Engineer: The target is an iron-molybdenum cofactor-binding protein from Deferribacterales, possibly a single domain, and the binder is a nanobody.

Target: MKIAIPLDYNKRISDHFGHSQYFLVAEFVDNQVKNKNIFDAPDHQFGSYPMWLISQNIDVLICKGIGHKAVEILNNKGVKVITGVESADPDEALDKFVKGEVTSTGAFCEGGSSCH

Starting nanobody: QVQLQESGGGLVQAGDSLRLSCTTSGSLSSFDPVGWFRQAPGEEREFGASIAITGYTKYADSVKGRFTISRDNAKNTVYLQMNSLKAEDTAVYYCAAFGFGRPPTPELAEYWGQGTQVTVSS

Co-folded model of the target and the binder:
Amino acid sequence: MKIAIPLDYNKRISDHFGHSQYFLVAEFVDNQVKNKNIFDAPDHQFGSYPMWLISQNIDVLICKGIGHKAVEILNNKGVKVITGVESADPDEALDKFVKGEVTSTGAFCEGGSSCH
Amino acid sequence: QVQLQESGGGLVQAGDSLRLSCTTSGSLSSFDPVGWFRQAPGEEREFGASIAITGYTKYADSVKGRFTISRDNAKNTVYLQMNSLKAEDTAVYYCAAFGFGRPPTPELAEYWGQGTQVTVSS
């Protein structure tokens, strides 16, 4: 299972999925995180972030704010999206996901730039 | 619509073991977590055990060390192995499935099974 977390310039969880500088991608195998890698986000073009995640075979996206259209694209390709996580620490969010303890508020960004 | 079906309940003596099964009509991988709750007569439904999609397990203190939850994704089935059963384990046992990002509380379950009775006589 592959998990992605969008990161800002400081490598904390991005406030907005579409403004991310990096993605943390972690593989989970045999009850353990096997591989954690940080990738540069793709060129910021229309639809590029969801399509990049799909190309990486991401199963779960854990994020704070994300636009409705991006969620729709990801869900249609079988990517589970957990929105509105309160931690800014990607390792904490990943640990909570591993334990089934991550909490989603269902938050999303309207108009692609404003987050609630 | 997903359906959960429990089986394996019954009448046993204190100290005995039972194995409960919960089979999903959909993919077990569509949920995180899946778990077991129980309800004794006149009491509220309480958490027993859960297994995350990652395989991480959690247990109520009252069953820790005696109960083991496991999953078989190929069979879309979750198991509860109950060892060293006590009279206070007498309850209806319910399987529950949760959406991603939901803590395993009764209020947040997406689906419930119909329950299987476990009765432990002393």
């Amino acid at each position: 299972m592959k998990i992605a977390i969008p990161l800002d310039y400081n490598k904390r969880i991005s406030d907005h999925f579409g403004h991310s500088q990096y993605f943390l991608v972690a593989e989970f195998v045999d009850n353990q995180v096997k591989n954690k890698n940080i990738f540069d986000a793709p060129d910021h073009q229309f639809g590029s972030y969801p399509m990049w995640l799909i190309s990486q075979n991401i199963d779960v996206l854990i994020c704070k704010g994300i636009g409705h259209k991006a969620v729709e694209i990801l869900n249609n390709k079988g990517v589970k999206v957990i929105t509105g996580v309160e931690s800014a620490d990607p390792d904490e969010a990943l640990d909570k996901f591993v334990k089934g303890e991550v909490t989603s508020t269902g938050a999303f960004c309207e108009g692609g730039s404003s987050c609630h | 619509q997903v359906q959960l079906q429990e089986s394996g309940g019954g009448l046993v003596q204190a100290g005995d073991s039972l194995r409960l099964s919960c089979t999903t009509s959909g993919s077990l991988s569509s949920f995180d977590p899946v778990g077991w709750f129980r309800q004794a007569p006149g009491e509220e439904r309480e958490f027993g055990a859960s297994i995350a999609i990652t395989g991480y397990t959690k247990y109520a203190d009252s069953v820790k060390g005696r109960f083991t939850i496991s999953r078989d994704n190929a069979k879309n089935t979750v198991y509860l192995q109950m060892n060293s059963l006590k009279a206070e384990d007498t309850a209806v046992y319910y399987c529950a499935a949760f959406g991603f990002g939901r803590p395993p509380t009764p209020e947040l379950a997406e689906y419930w099974g119909q329950g299987t009775q476990v009765t432990v006589s002393s």

Where do they meet?

Analyst: At a patch including target M1, K80, I82 and the helix end and loop from F97 to S104. All structures and binding effects here are computed, not measured. Numbering is sequential along each chain, with no antibody scheme, and replacements are always in the binder.

Engineer: Is D32N/I53T likely to harm binding?

Analyst: Yes, it is predicted to be harmful. D32 in CDR1 grazes target F97 and G100, while I53 in CDR2 rests against target M1. The candidate has no reliable pose. Threonine may be too polar beside methionine, but the two effects cannot be separated.

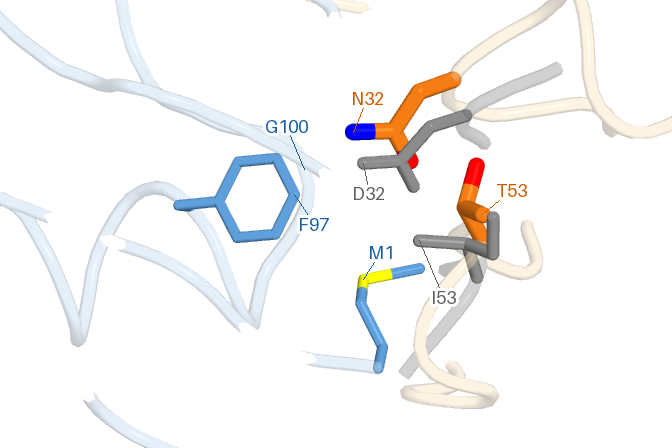
D32N/I53T near target M1, F97 and G100, with old side chains gray, new ones orange and target residues blue. Each close-up shows one of several predicted models, with close polar atoms joined by dashes; the discussion ignores those that don't recur across predictions.

Engineer: Would D32Q compromise the binder's hold?

Analyst: Unlikely; the predicted hold stays about the same. Glutamine hydrogen-bonds to the target's F97 backbone and lies against its G100, without evident benefit. The starting design remains the running best.

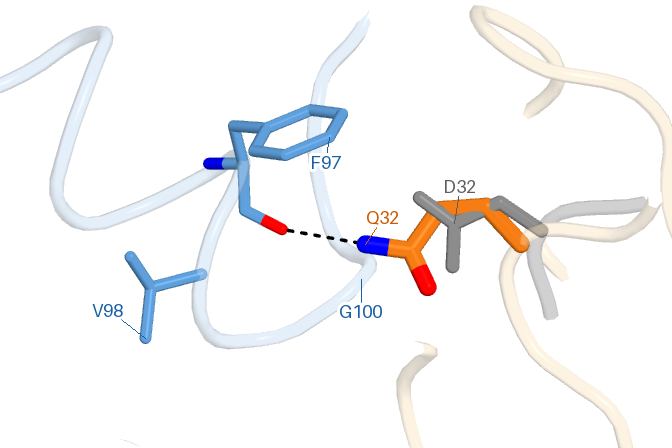
D32Q beside target F97, V98 and G100.

Engineer: Does the binder attach better after S30D/I53V?

Analyst: Yes, it is predicted to, and this becomes the running best. S30 in CDR1 only brushes target K80, whereas negatively charged aspartate forms a salt bridge with it. Valine keeps the nonpolar contact with target M1, and binder P103 gains one with target T103. The charge pair plausibly helps, though this candidate does not isolate it.

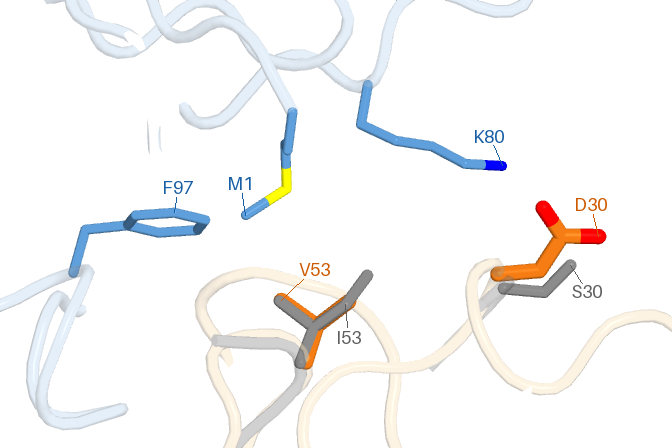
S30D/I53V with target M1, K80 and F97.

Engineer: Would binding be better or worse after D30Y/T54M/G101I?

Analyst: Far worse, as modelled, with no dependable pose. Tyrosine removes the salt bridge's charge. Methionine lacks the hydroxyl with which T54 bonds to the target's V98 backbone. Isoleucine adds bulk where G101, in CDR3, pairs backbones with target S104. Any of these could contribute.

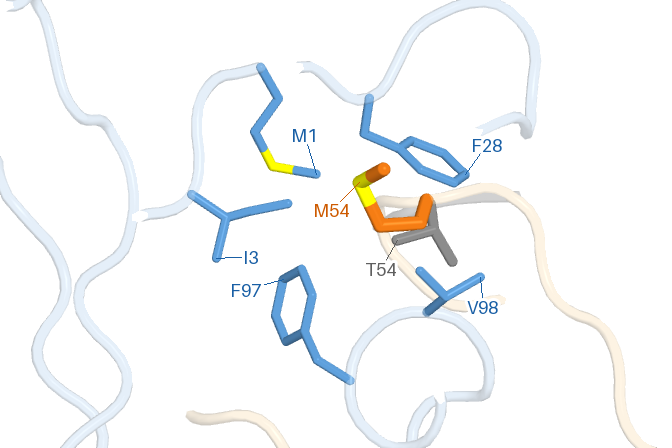
T54M laid onto the earlier pose, near target F28, F97 and V98.

Engineer: True or false: Y56Q/K58E/G101H and the running best bind about equally.

Analyst: False; predicted binding is far worse, and the placement is uncertain. In CDR2, Y56 lies against target K99 and K58 forms a salt bridge with target E101. Glutamate would put like charges together, while the other replacements remove a ring and may crowd the backbone pairing.

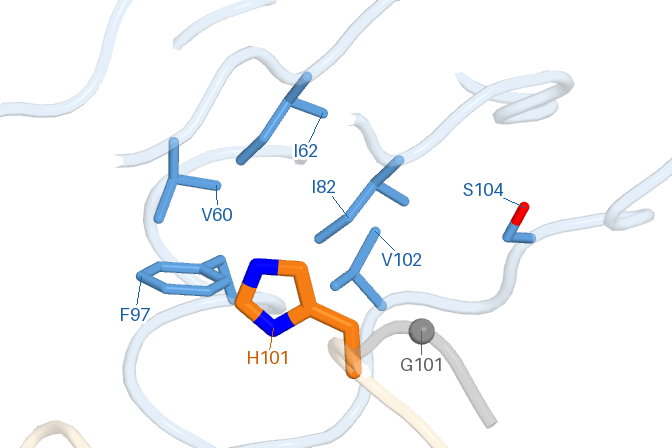
G101H laid onto the earlier pose, near target I82, V102 and S104.

Engineer: Is G101N alone likely to be harmful?

Analyst: Yes, severely so in the prediction, and no convincing pose emerges. Having no side chain, glycine probably lets CDR3 approach target S104 closely enough to bond, or allows a backbone shape other residues resist. That also fits the isoleucine and histidine candidates.

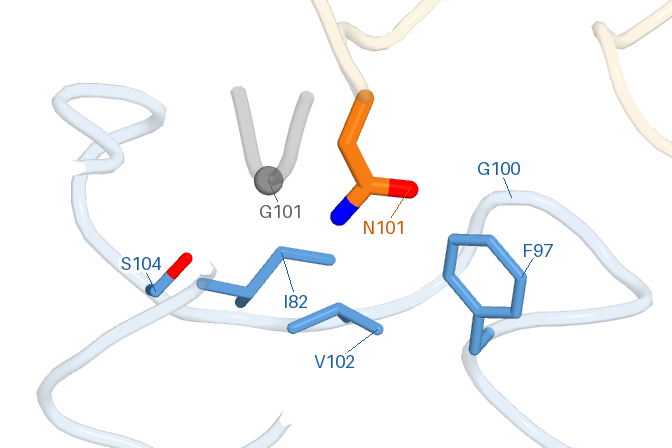
G101N beside target I82, V102 and S104.

Engineer: Would D32N/A52F/V53F compromise the hold?

Analyst: Yes, the expected loss is large, with no settled pose. A52 skims target V98 and G100, V53 meets target M1, and D32 grazes target F97. Two adjacent phenylalanines may not fit there, though D32N could share the blame.

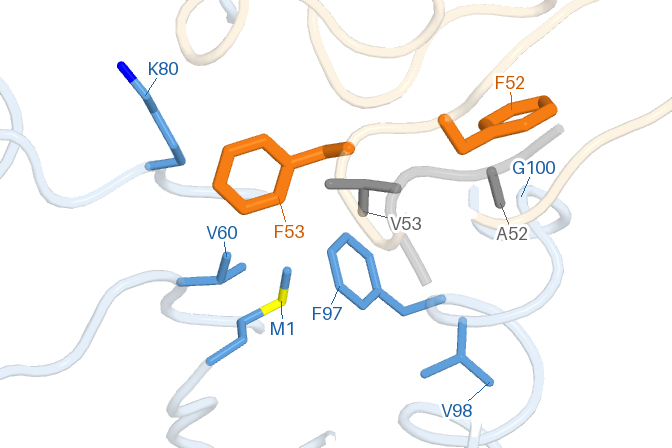
A52F and V53F near target M1, V98 and G100.

Engineer: Does the binder attach better after D32Q/V34M?

Analyst: No, it is predicted to attach far less well and cannot be placed reliably. D32 only brushes target F97, and V34 has no stable target contact. Since D32Q is neutral in the starting design, methionine may disturb the loop's support here, but the contacts do not explain the loss.

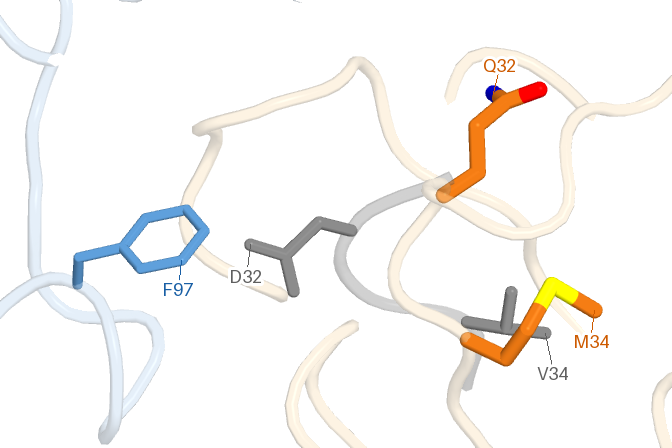
D32Q/V34M with target F97.

Engineer: Better or worse after A52E/F100W/P103N?

Analyst: Far worse, by prediction, without a trustworthy pose. Binder F100 nestles against target K80, I82 and F97, where tryptophan may be too large. Glutamate also brings charge near target V98, and asparagine replaces the proline touching target T103, so no single cause stands out.

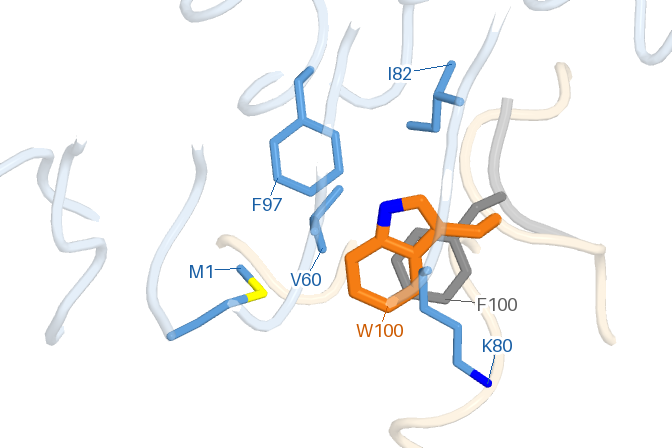
F100W laid onto the earlier pose, among target K80, I82 and F97.

Engineer: True or false: P103R binds about as well as the running best.

Analyst: True, the predictions are similar. Arginine rests against target T103 as proline does, suggesting some tolerance at this CDR3 position. It is not carried forward.

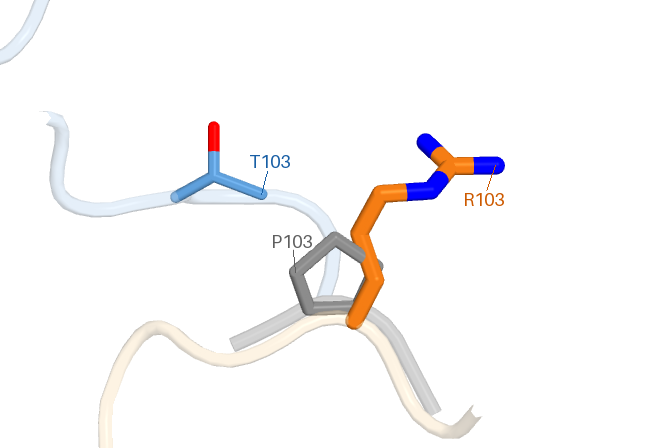
P103R beside target T103.

Engineer: Is D30S/P103R likely to harm binding?

Analyst: Yes, harm is predicted. Serine gives up the salt bridge to target K80, and arginine now only grazes target T103. Because P103R alone is neutral, the loss points to the value of D30's charge.

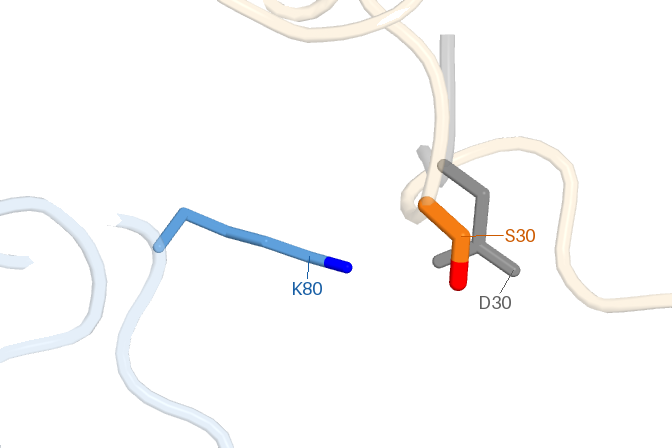
D30S beside target K80.

Engineer: Would G55I compromise the hold?

Analyst: Yes, the modelled hold weakens. G55 in CDR2 scarcely reaches target N31, while isoleucine presses against it. More contact need not help: a greasy side chain is a poor partner for an amide, and the turn may need glycine's flexibility.

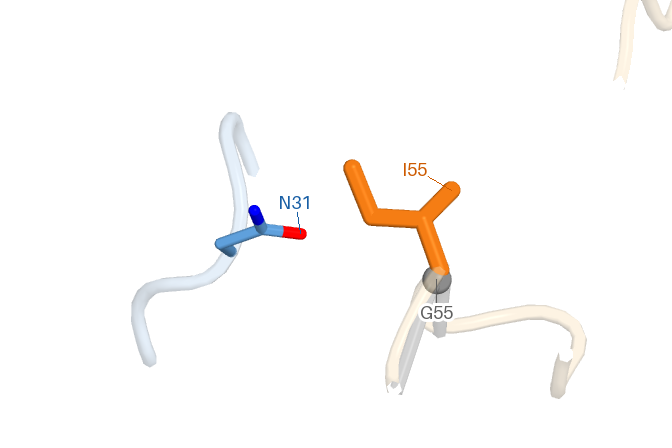
G55I beside target N31.

Engineer: Does the binder attach better after P33A?

Analyst: Yes, predicted attachment improves, and P33A joins the running best. Neither residue at this CDR1 position steadily touches the target. Elsewhere, T54 gains a backbone hydrogen bond with target N31, Y56 reaches target V98, and P103 reaches target E101. Removing proline's rigidity may let neighbouring loops settle.

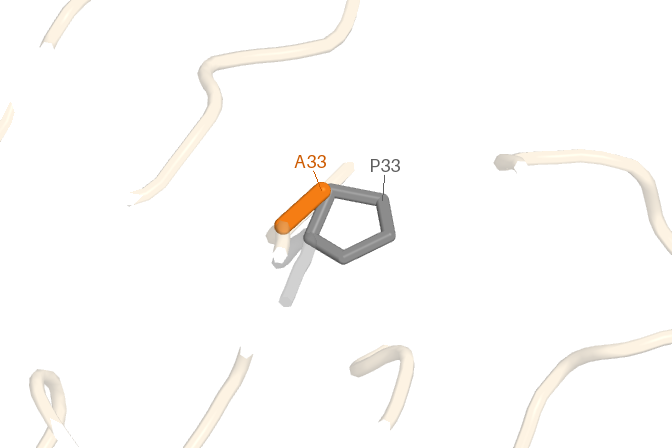
P33A, with no target residue close enough to draw.

Engineer: Would binding be better or worse after V53F/T54I/F100W?

Analyst: Far worse, as computed, with no clear pose. All three enlarge side chains already fitted against the nonpolar surface around target M1, I82 and F97, so crowding is plausible. Isoleucine also lacks threonine's hydroxyl for the target's V98 backbone.

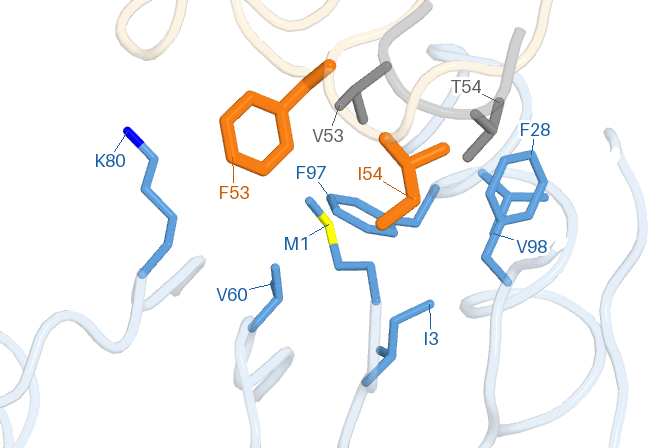
V53F and T54I near target M1, F97 and V98.

Engineer: True or false: Y56G/F100R/G101R and the running best bind about equally.

Analyst: False; the candidate is predicted to bind far worse, and its pose is unresolved. It loses the ring lying on target V98 and K99, swaps another for a positive charge near target K80 and I82, and replaces G101. Given G101N, that last change might suffice.

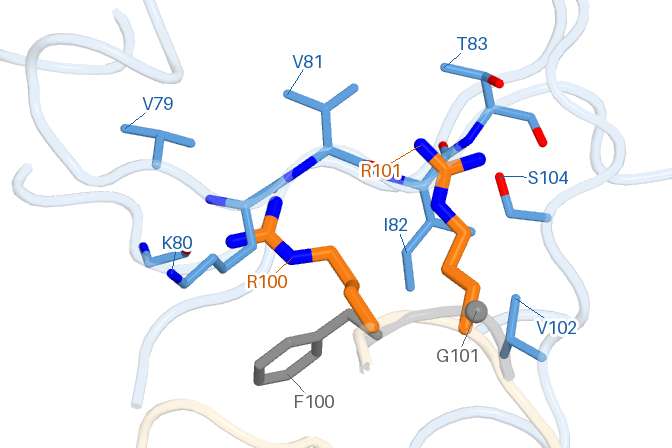
F100R and G101R laid onto the earlier pose, near target K80, I82 and S104.

Engineer: Is Y56I/K58R likely to be harmful?

Analyst: Yes, a large loss is predicted, leaving no reliable pose. K58 bonds to both the target's K99 backbone and its E101 side chain. Arginine keeps the charge but changes the geometry, and isoleucine may not cover target V98 and K99 as tyrosine's flat ring does. Either could be responsible.

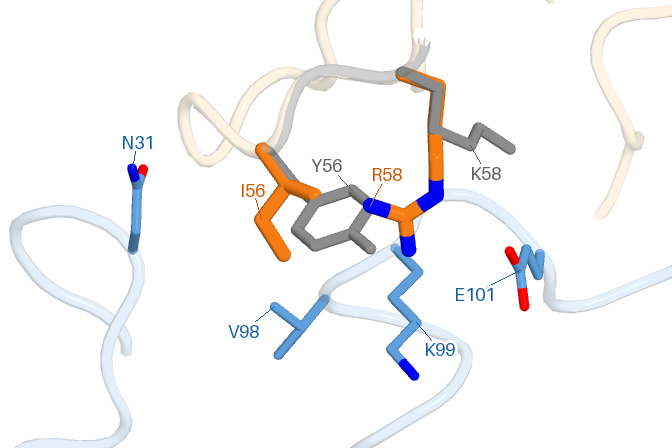
Y56I/K58R laid onto the earlier pose, near target V98, K99 and E101.

Engineer: Would T54D/P103I compromise the hold?

Analyst: Yes, greatly, according to the prediction, and the placement is uncertain. Aspartate would put a charge against target F97 and V98 and cannot donate threonine's side-chain hydrogen bond. Isoleucine may also disturb proline's fit along target E101, V102 and T103.

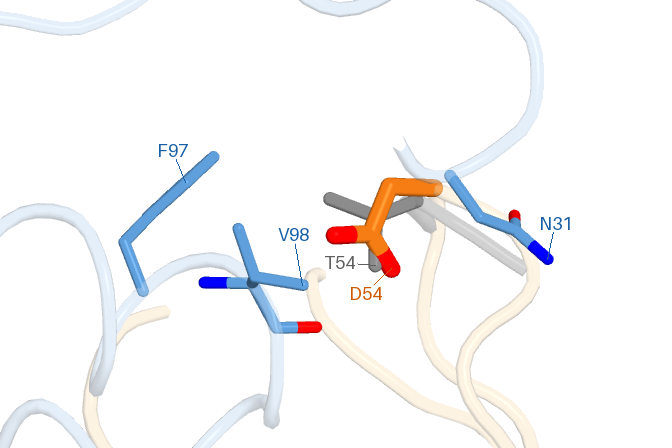
T54D laid onto the earlier pose, near target N31, F97 and V98.

Engineer: Does the binder attach better after D32E/Y56F?

Analyst: No, it is expected to attach less well. Glutamate contacts target F97 and G100 more fully than aspartate. However, phenylalanine keeps target K99 while losing target V98, and T54's backbone bond to target N31 disappears. Tyrosine's hydroxyl may help position CDR2, but its effect is not isolated.

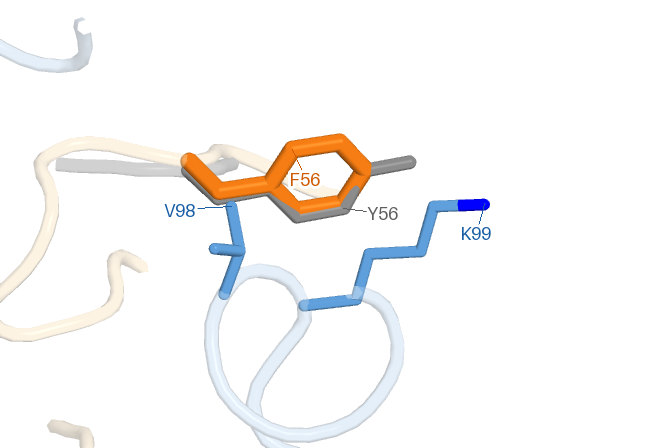
Y56F beside target V98 and K99.

Engineer: Better or worse after D32Q/V34M/T105R?

Analyst: Far better, as predicted, and all three are kept. Where aspartate grazes target F97 and G100, glutamine lies against target G100 and V102 and hydrogen-bonds to both backbones, a role that suits its longer, neutral amide. Positions 34 and 105 have no steady target contact before or after. D32Q/V34M fares badly earlier, so P33A, T105R or both apparently change its effect, though the contacts do not show how.

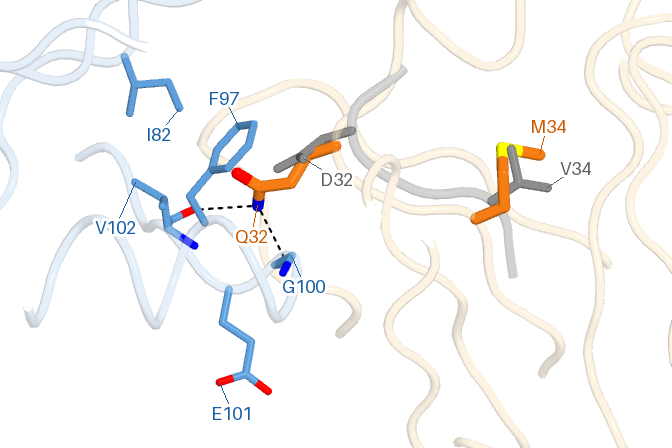
D32Q and V34M near target F97, G100 and V102.

Engineer: Which design is best overall?

Analyst: The one carrying S30D/D32Q/P33A/V34M/I53V/T105R. It is predicted to bind far better than the start, with a confidently modelled interface.

Final nanobody: QVQLQESGGGLVQAGDSLRLSCTTSGSLSDFQAMGWFRQAPGEEREFGASIAVTGYTKYADSVKGRFTISRDNAKNTVYLQMNSLKAEDTAVYYCAAFGFGRPPRPELAEYWGQGTQVTVSS

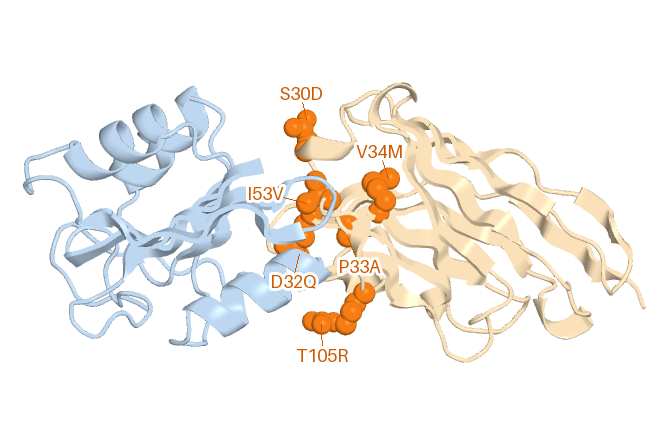
The final complex, with the target pale blue, the binder pale orange and side chains that differ from the start as orange spheres.

Engineer: What does this target want from a binder?

Analyst: The predictions favor a closely fitted nonpolar centre: binder F100 against target V60, K80, I82 and F97, a modest aliphatic residue at 53 against target M1, and tyrosine at 56 over target V98 and K99. They favor hydrogen bonds to the target's backbone from Q32, T54 and G101, with an acid at 30 near target K80 and lysine at 58 for target E101. The D30 salt bridge is not among the final contacts, however, so its support comes from earlier candidates.

They also favor glycine at binder positions 55 and 101 and alanine over proline at 33, with Q32 and M34 paying off in the company of A33 and R105. Above all, they argue against a side chain at 101. Extra bulk at 52 to 54 or 100, and charge in the nonpolar centre, also look unfavorable, though that evidence comes from combined replacements.